The target is a protein containing a NifU C-terminal domain, a fold associated with iron-sulfur cluster assembly. The site is mostly helical, with exposed hydrophobic side chains among polar ones and a loop cysteine alongside. The binder is a nanobody, numbered sequentially along its chain rather than by an antibody scheme.

Target sequence: MKERVQEVLNKIRPGLQADGGDVELIDVTEDGVVKVRLQGACGGCPMAQMTLKNGIEKTLKEEIPEVKRVENV

Starting nanobody: QVQLQQSGGGLVQAGGSLRLSCAASGRLDDVYAMGWFRQAPGKEREFVGGIDWVDGSTTYADSVRGRFTISRDDAKATVYLQMNSLKPEDTAVYYCATEEFLVVGGGVIMRTIWGQGTQVTVSS

However plausible they seem, all structures and binding effects here are computed, not measured. Every replacement is in the binder, and each step is compared with the working design, the best so far.

## Step 1: Two valines

Val54 in CDR2 rests on the target's Asn54, and Val108 in CDR3 on its Ile12. What happens on changing valine 54 to histidine and valine 108 to isoleucine?

The calculation disfavors the pair, so the starting design stays. His54 hydrogen-bonds to the target's Glu57, while Ile108 lies against its Gly15 and Leu16. Both leave their original partners, and the new contacts apparently do not compensate.

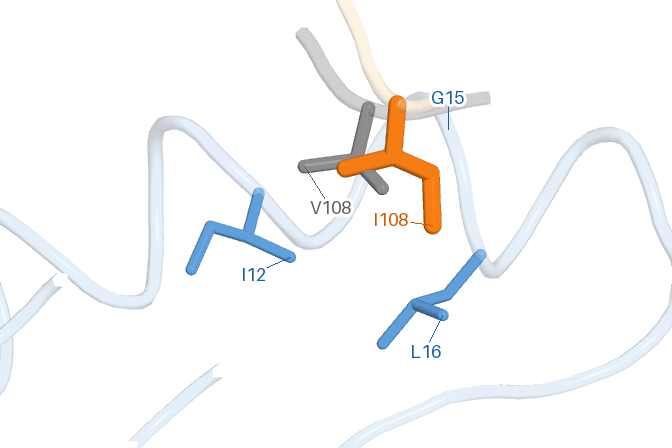
Valine 108 to isoleucine near the target's Ile12, Gly15 and Leu16, with the old side chain gray, the new one orange and target residues blue. Dashes in these pictures mark polar contacts in a single prediction; a bond that most other predictions lack is treated as absent in the text.

## Step 2: Position 50

Gly50 in CDR2 only grazes the target's Met50. What does changing glycine 50 to alanine do?

It is predicted to strengthen binding, and Ala50 enters the working design. The added methyl group meets the target's Met47 and Met50, probably filling a small gap beside these flexible, hydrophobic side chains.

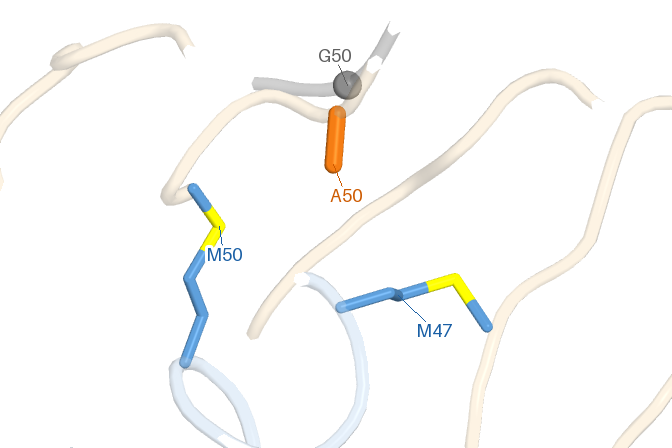
Glycine 50 to alanine, with the target's Met47 and Met50.

## Step 3: Across the three loops

Gly35 in CDR1 brushes the target's Met47, Val54 touches its Asn54, and Phe101 in CDR3 covers its Ile12, Leu52, Gly55 and Ile56. How do glycine 35 to alanine, valine 54 to isoleucine and phenylalanine 101 to glycine fare?

The result is a predicted loss, and none is kept. Ala35 reaches the target's Met47 as the binder's Phe37 and Ala50 lose it, and Ile54 keeps the valine's partner. Gly101 has no steady contact. Removing the ring is a likely cost, even though neighboring CDR3 residues pick up the target's Gly55 and Thr59.

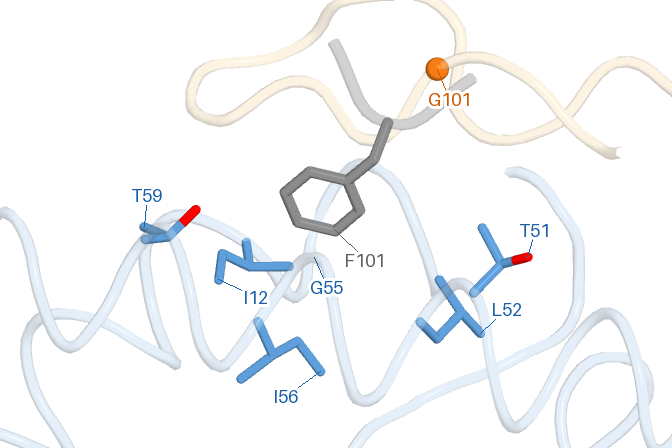
Phenylalanine 101 to glycine, with the target's Ile12, Leu52, Gly55 and Ile56.

## Step 4: Neighbors in CDR3

Val108 leans on the target's Ile12, while Ile109 has no steady partner. What comes of valine 108 to serine with isoleucine 109 to arginine?

The pair is predicted to be neutral and is not adopted. Ser108 stays against the target's Ile12 and hydrogen-bonds to its backbone, while Arg109 finds no partner. The bond may merely offset the lost hydrophobic surface.

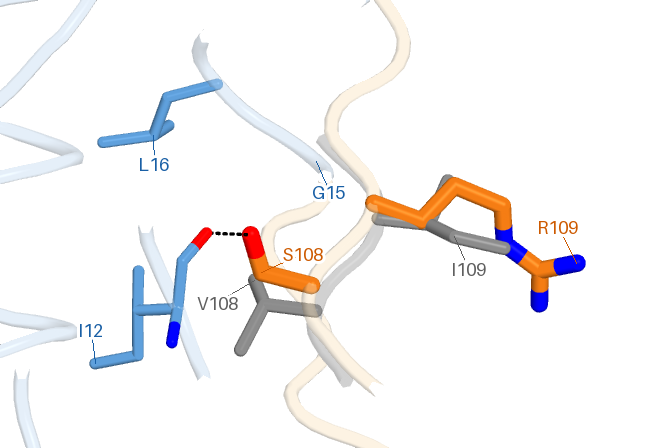
Valine 108 to serine and isoleucine 109 to arginine, with the target's Ile12, Gly15 and Leu16.

## Step 5: Shifting charge

Glu99 in CDR3 lies against the target's Met47, Ala48 and Thr51, while Asp30 and Ile109 make no lasting contact. What follows from aspartate 30 to glycine, glutamate 99 to asparagine and isoleucine 109 to arginine?

The calculation shows no clear preference, so the working design stands. Asn99 touches the target's Thr51 and hydrogen-bonds to its Ala48 backbone; Gly30 and Arg109 remain unengaged. Lost polar contacts elsewhere, including salt bridges to the target's Lys53, may cancel any benefit.

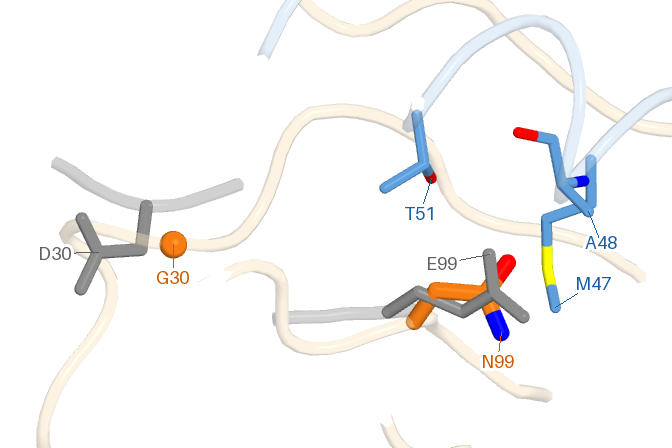
Glutamate 99 to asparagine and aspartate 30 to glycine, with the target's Met47, Ala48 and Thr51.

## Step 6: Smaller side chains

Trp53 in CDR2 has no steady partner, the binder's Thr59 touches the target's Pro46, and Val108 meets its Ile12. What about tryptophan 53 to leucine, threonine 59 to serine and valine 108 to serine?

Together they are predicted to be beneficial, and all are carried forward. Leu53 stays off the target, Ser59 retains its Pro46, and Ser108 again bonds to its Ile12 backbone. The binder's Val103 gains the target's Thr59. Much of this also occurs in step 4, so the contacts do not explain the gain.

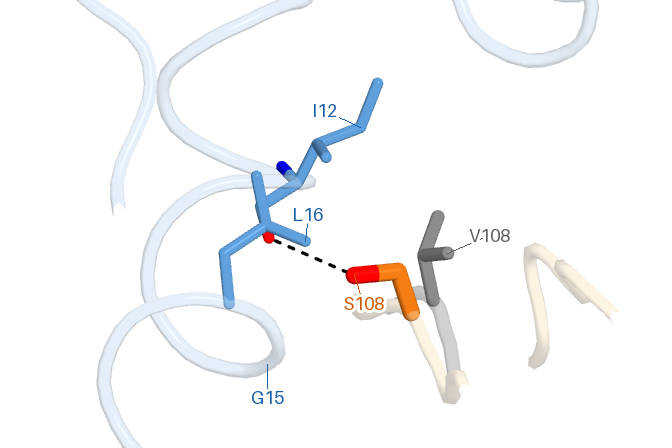
Valine 108 to serine, with the target's Ile12, Gly15 and Leu16.

## Step 7: Positions 50 and 108

Ala50 sits against the target's Met47 and Met50, and Ser108 bonds to its Ile12 backbone. What if we change alanine 50 to glycine and serine 108 to valine?

This is predicted to destabilize the complex and is discarded. Gly50 hardly reaches the target's Met50, and Val108 touches its Ile12 without a hydrogen bond. Step 2 suggests that the missing methyl accounts for at least part of the loss.

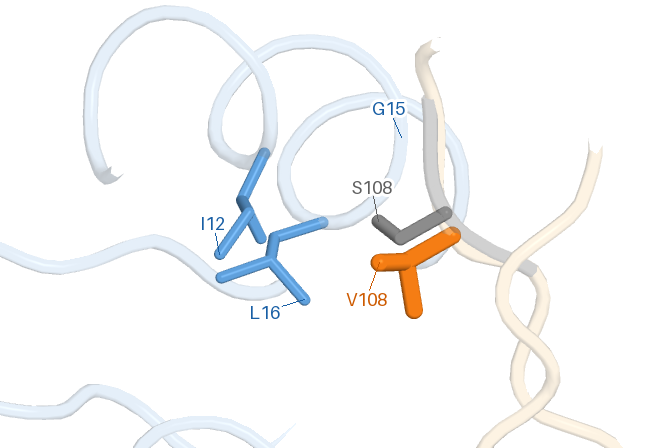
Serine 108 to valine, with the target's Ile12, Gly15 and Leu16.

## Step 8: A ring and two charges

Ala33 in CDR1 rests on the target's Met50, which Ser57 in CDR2 skims, and Ser108 bonds to its Ile12. How does the complex take alanine 33 to tyrosine, serine 57 to lysine and serine 108 to aspartate?

The calculation strongly disfavors them, and they are dropped. No reliable binding geometry emerges, so any explanation is tentative: tyrosine may not fit where alanine does, and aspartate may be repelled by a backbone carbonyl.

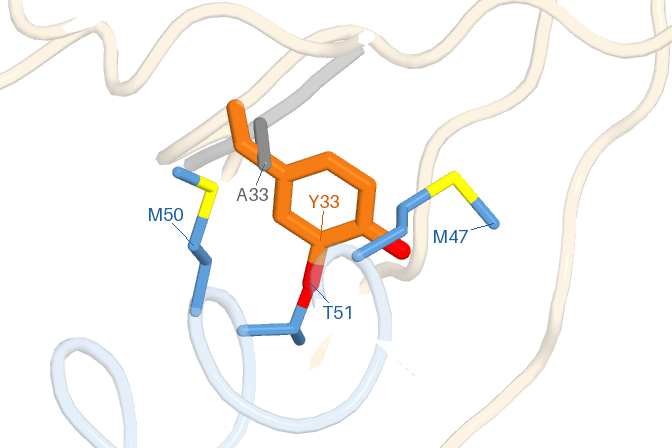
Alanine 33 to tyrosine, with the target's Met47, Met50 and Thr51.

## Step 9: Position 50 alone

Ala50 still contacts the target's Met47 and Met50. What does alanine 50 to glycine do by itself?

It is predicted to weaken binding, so alanine stays. Gly50 keeps only a faint touch on the target's Met50, and the binder's Ser59 slips off the target's Pro46. Mirroring step 2, this isolates the methyl group's contribution.

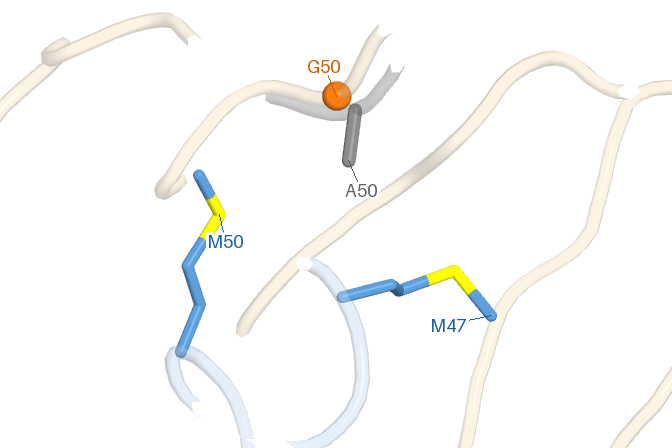
Alanine 50 to glycine, with the target's Met47 and Met50.

## Step 10: Both sides of CDR3

Glu99 touches the target's Met47, Ala48 and Thr51, now with a bond to the Ala48 backbone, and Met110 meets its Ala48 and Leu52. Where do glutamate 99 to asparagine and methionine 110 to phenylalanine lead?

They bring a predicted gain, and both join the working design. Asn99 keeps the backbone bond and adds one to the target's Thr51. Phe110 retains the methionine's partners and extends to the target's Leu16, Asp19 and Cys42. The broad ring plausibly fills this patch better, though neither replacement is tested alone.

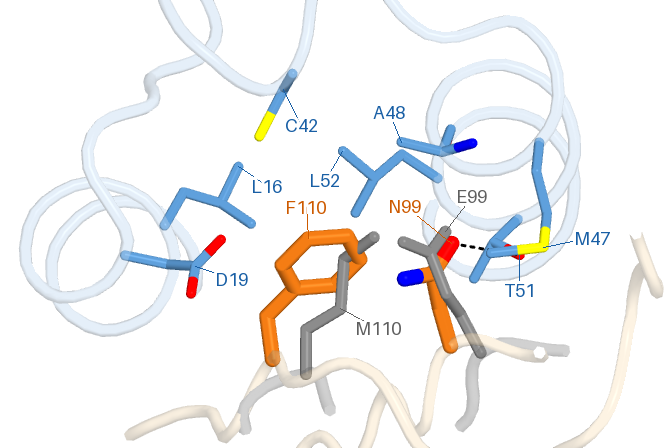
Methionine 110 to phenylalanine and glutamate 99 to asparagine, with the target's Leu16, Asp19, Cys42, Ala48, Thr51 and Leu52.

## Step 11: Changing polarity

Ala50 meets the target's Met47 and Met50, Phe101 covers its Ile12, Leu52, Gly55 and Ile56, and Ser108 now bonds to its Ile12 and Gly15 backbones. What is the effect of alanine 50 to serine, phenylalanine 101 to histidine and serine 108 to alanine?

A large loss is predicted, and the set is rejected. The binder's placement becomes uncertain. Serine and histidine would put polar groups against hydrophobic surfaces, perhaps shedding water without finding new partners.

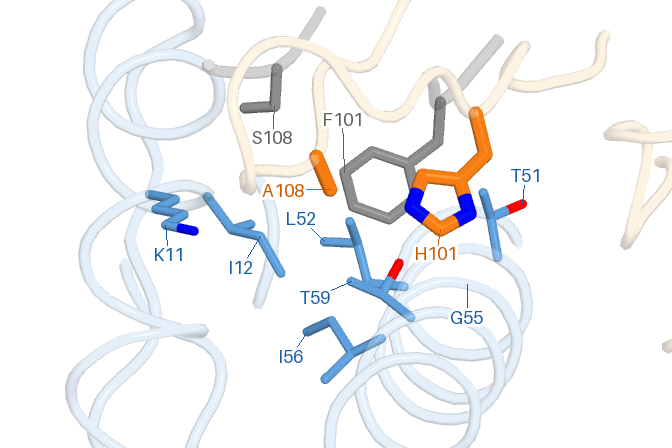
Phenylalanine 101 to histidine and serine 108 to alanine, overlaid on the earlier design's pose near the target's Ile12, Leu52, Gly55 and Ile56.

## Step 12: Along the helix

Tyr32 in CDR1 lies across the target's Thr51, Asn54 and Gly55, Asn99 bonds to its Ala48 and Thr51, and Phe101 covers the patch around its Leu52. How do tyrosine 32 to aspartate, asparagine 99 to methionine and phenylalanine 101 to tyrosine compare?

They are predicted to be strongly deleterious and go no further. Asp32 bonds to the target's Asn54 and forms a salt bridge with its Lys58, Met99 packs without hydrogen bonds, and Tyr101 retains only the target's Gly55. Exposed salt bridges probably cannot repay the lost aromatic packing.

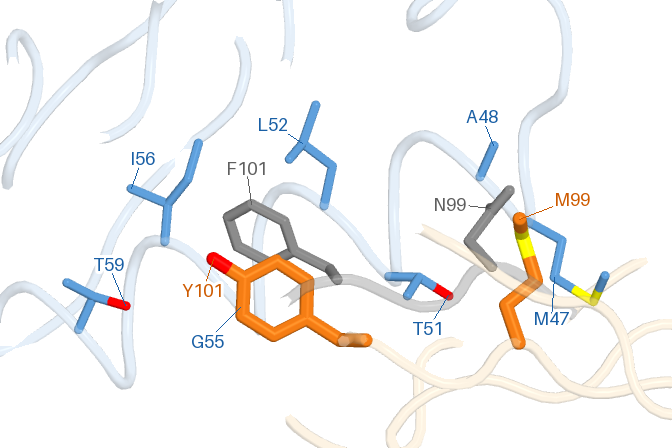
Phenylalanine 101 to tyrosine and asparagine 99 to methionine, with the target's Met47, Ala48, Thr51, Leu52 and Gly55.

## Step 13: Related side chains

Asp52 in CDR2 touches the target's Met50 and bonds to its Asn54, Ala97 in CDR3 meets its Met47, and Phe101 occupies its usual patch. What about aspartate 52 to glutamate, alanine 97 to valine and phenylalanine 101 to methionine?

These are predicted to destabilize the complex greatly, and the working design is unchanged. Each new residue keeps its predecessor's partners, although the binder's Phe37 loses the target's Met47 and Asn99 loses its bond to the target's Thr51. Crowding is possible, but the contacts do not explain so large a loss.

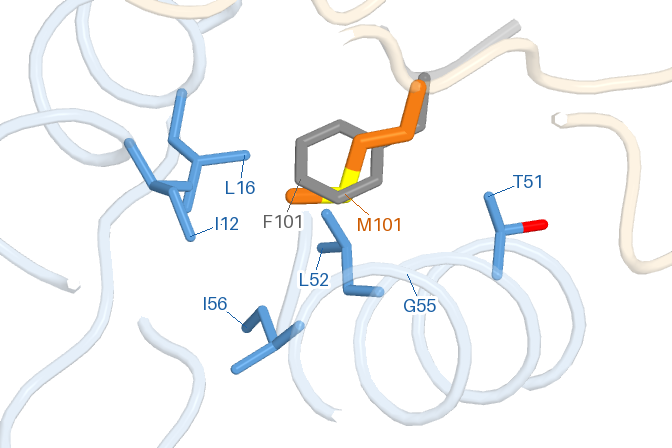
Phenylalanine 101 to methionine, with the target's Ile12, Leu52, Gly55 and Ile56.

## Step 14: Two serines

Ser59 now just brushes the target's Pro46 and Met50, while Ser108 bonds to its Ile12 and Gly15 backbones. What happens with serine 59 to threonine and serine 108 to alanine?

Predicted binding is essentially unchanged, and both serines stay. The binder's Thr59 settles on the target's Pro46, and Ala108 touches its Ile12 without hydrogen bonds. Either those bonds matter little or the threonine compensates.

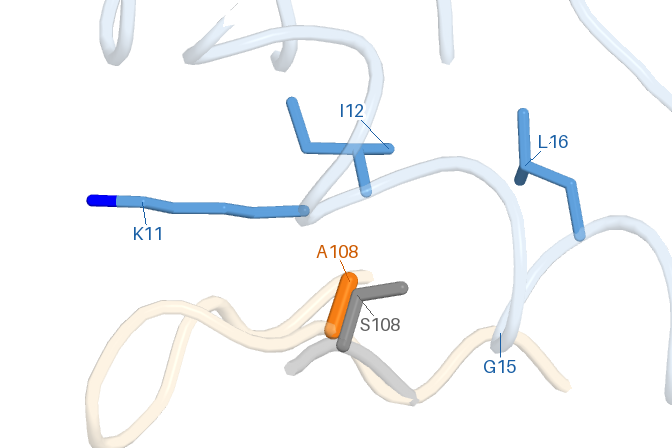
Serine 108 to alanine, with the target's Ile12, Gly15 and Leu16.

## Step 15: Larger side chains

Gly35 lies just within reach of the target's Met47, and Val103 in CDR3 contacts its Ile12 and Thr59. What do glycine 35 to arginine and valine 103 to tyrosine do?

The pair is heavily disfavored by the calculation and set aside. No dependable pose is found. A long, charged arginine may not fit beside the target's Met47, but this step cannot separate the two replacements.

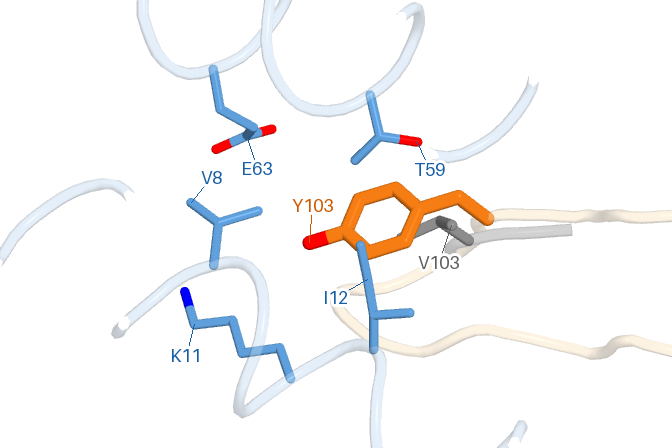
Valine 103 to tyrosine, with the target's Val8, Lys11, Ile12, Thr59 and Glu63.

## Step 16: Neighbors in CDR1

Ala33 contacts the target's Met50, and Met34 scarcely reaches its Met47. How do alanine 33 to proline and methionine 34 to serine fare?

They are predicted to weaken binding sharply, and neither is retained. Pro33 touches the target's Met50 and Thr51 and Ser34 remains marginal, but the binder's Tyr32 loses the target's Asn54 and Gly55. Proline restricts the backbone and this methionine usually supports the nanobody core, so either could distort CDR1.

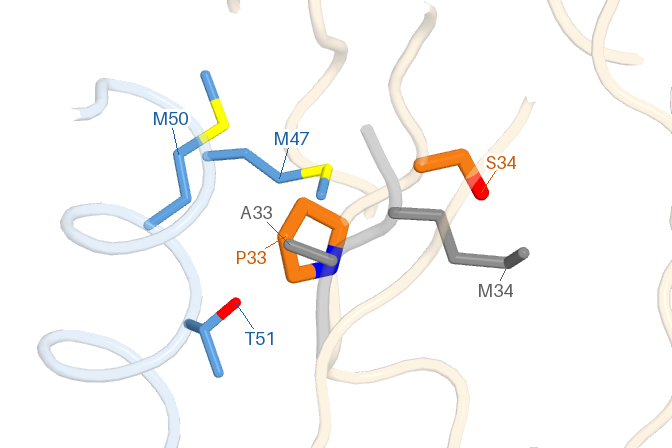
Alanine 33 to proline and methionine 34 to serine, with the target's Met47, Met50 and Thr51.

## Step 17: Opposite charges

Ala33 rests on the target's Met50, and Thr112 in CDR3 grazes its Met47. What comes of alanine 33 to arginine with threonine 112 to glutamate?

The predicted loss is large, so both are discarded, and the complex has no trustworthy pose. Charges probably suit these methionines poorly. Tyrosine, proline and arginine at position 33 have each accompanied large losses, suggesting little room there, though none is tested alone.

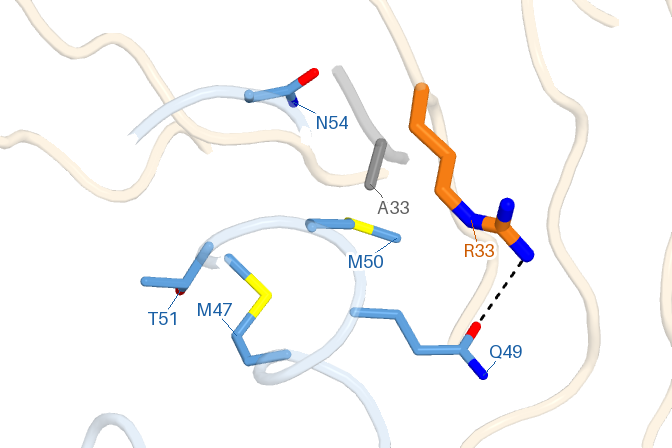
Alanine 33 to arginine, with the target's Met47, Met50, Thr51 and Asn54.

## Step 18: Positions 30 and 103

Asp30 in CDR1 now skims the target's Lys58, and Val103 contacts its Ile12 and Thr59. What follows from aspartate 30 to glycine with valine 103 to tyrosine?

The combination is predicted to stabilize the complex and becomes the working design. Gly30 has no steady partner, while Tyr103 keeps the valine's contacts and reaches the target's Glu63. A ring with a polar tip plausibly suits this mixed surface, outweighing lost hydrogen bonds from the binder's Asn99 and Ser108. Arg35 now looks the likelier cause of the loss in step 15.

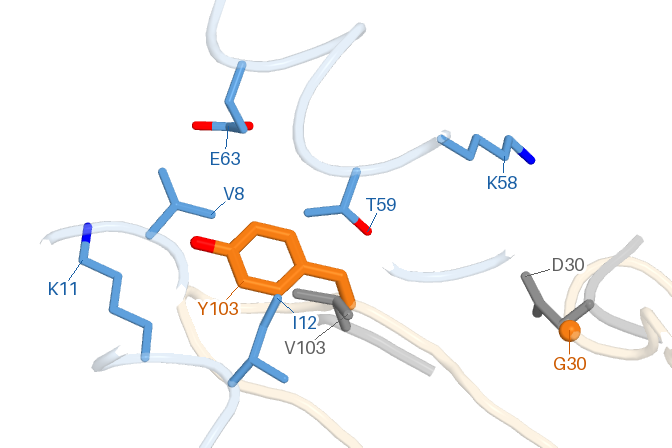
Valine 103 to tyrosine and aspartate 30 to glycine, with the target's Ile12, Lys58, Thr59 and Glu63.

## Step 19: Rearranging rings

Tyr32 spans the target's Thr51, Asn54, Gly55 and Lys58, Ser57 skims its Met50, and Tyr103 covers its Ile12, Thr59 and Glu63. What is the effect of tyrosine 32 to aspartate, serine 57 to phenylalanine and tyrosine 103 to alanine?

The set is predicted to be highly deleterious and is not kept. Asp32 retains only the target's Asn54, while Phe57 and Ala103 hardly reach its Met50 and Thr59, respectively. Two well-seated rings are probably being traded for one that contributes little.

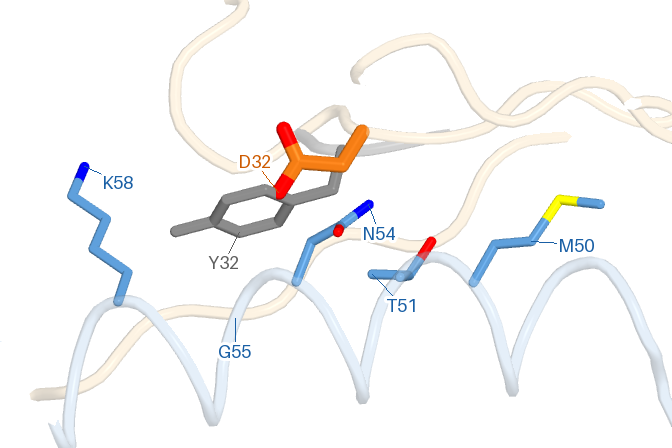
Tyrosine 32 to aspartate, with the target's Thr51, Asn54, Gly55 and Lys58.

## What this target asks of a binder

The best design overall comes from step 18. It carries Gly30, Ala50, Leu53, Ser59, Asn99, Tyr103, Ser108 and Phe110, has a confidently modelled interface, and is strongly favored over the start by the calculation.

Final nanobody: QVQLQQSGGGLVQAGGSLRLSCAASGRLDGVYAMGWFRQAPGKEREFVGAIDLVDGSTSYADSVRGRFTISRDDAKATVYLQMNSLKPEDTAVYYCATNEFLYVGGGSIFRTIWGQGTQVTVSS

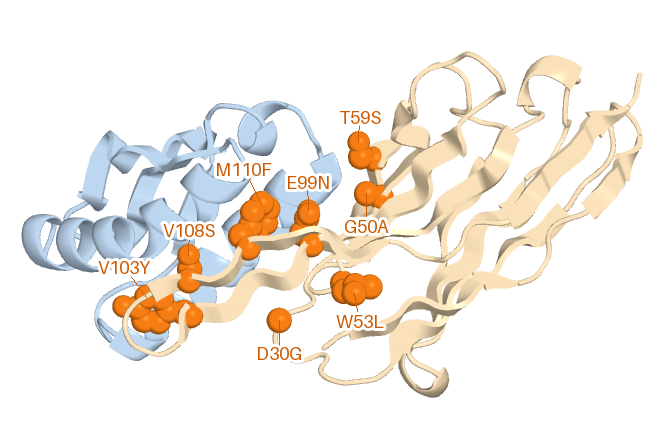
The final complex, with the target pale blue, the binder pale orange and side chains that differ from the start as orange spheres.

The predictions favor aromatic side chains spread over the target's helices: Phe101 on its Ile12, Leu52 and Gly55, Phe110 toward its Leu16 and Cys42, Tyr103 by its Thr59 and Glu63, and Tyr32 from its Thr51 to Lys58. Around the target's Met47 and Met50 they favor small hydrophobic residues, with alanine at binder positions 33, 50 and 97, while framework Phe37 and Phe47 meet the target's Met47 and Pro46. Only Ala50 is supported by a replacement made alone.

Short polar residues supply the hydrogen bonds: Asp52 to the target's Asn54, Asn99 to its Ala48 backbone and Ser108 to its Ile12 backbone, although position 108 appears fairly tolerant. The predictions disfavor combinations that put bulk or charge at binder positions 33 and 35, replace Phe101 even with a similar residue, or give up the ring of Tyr32 for a charge.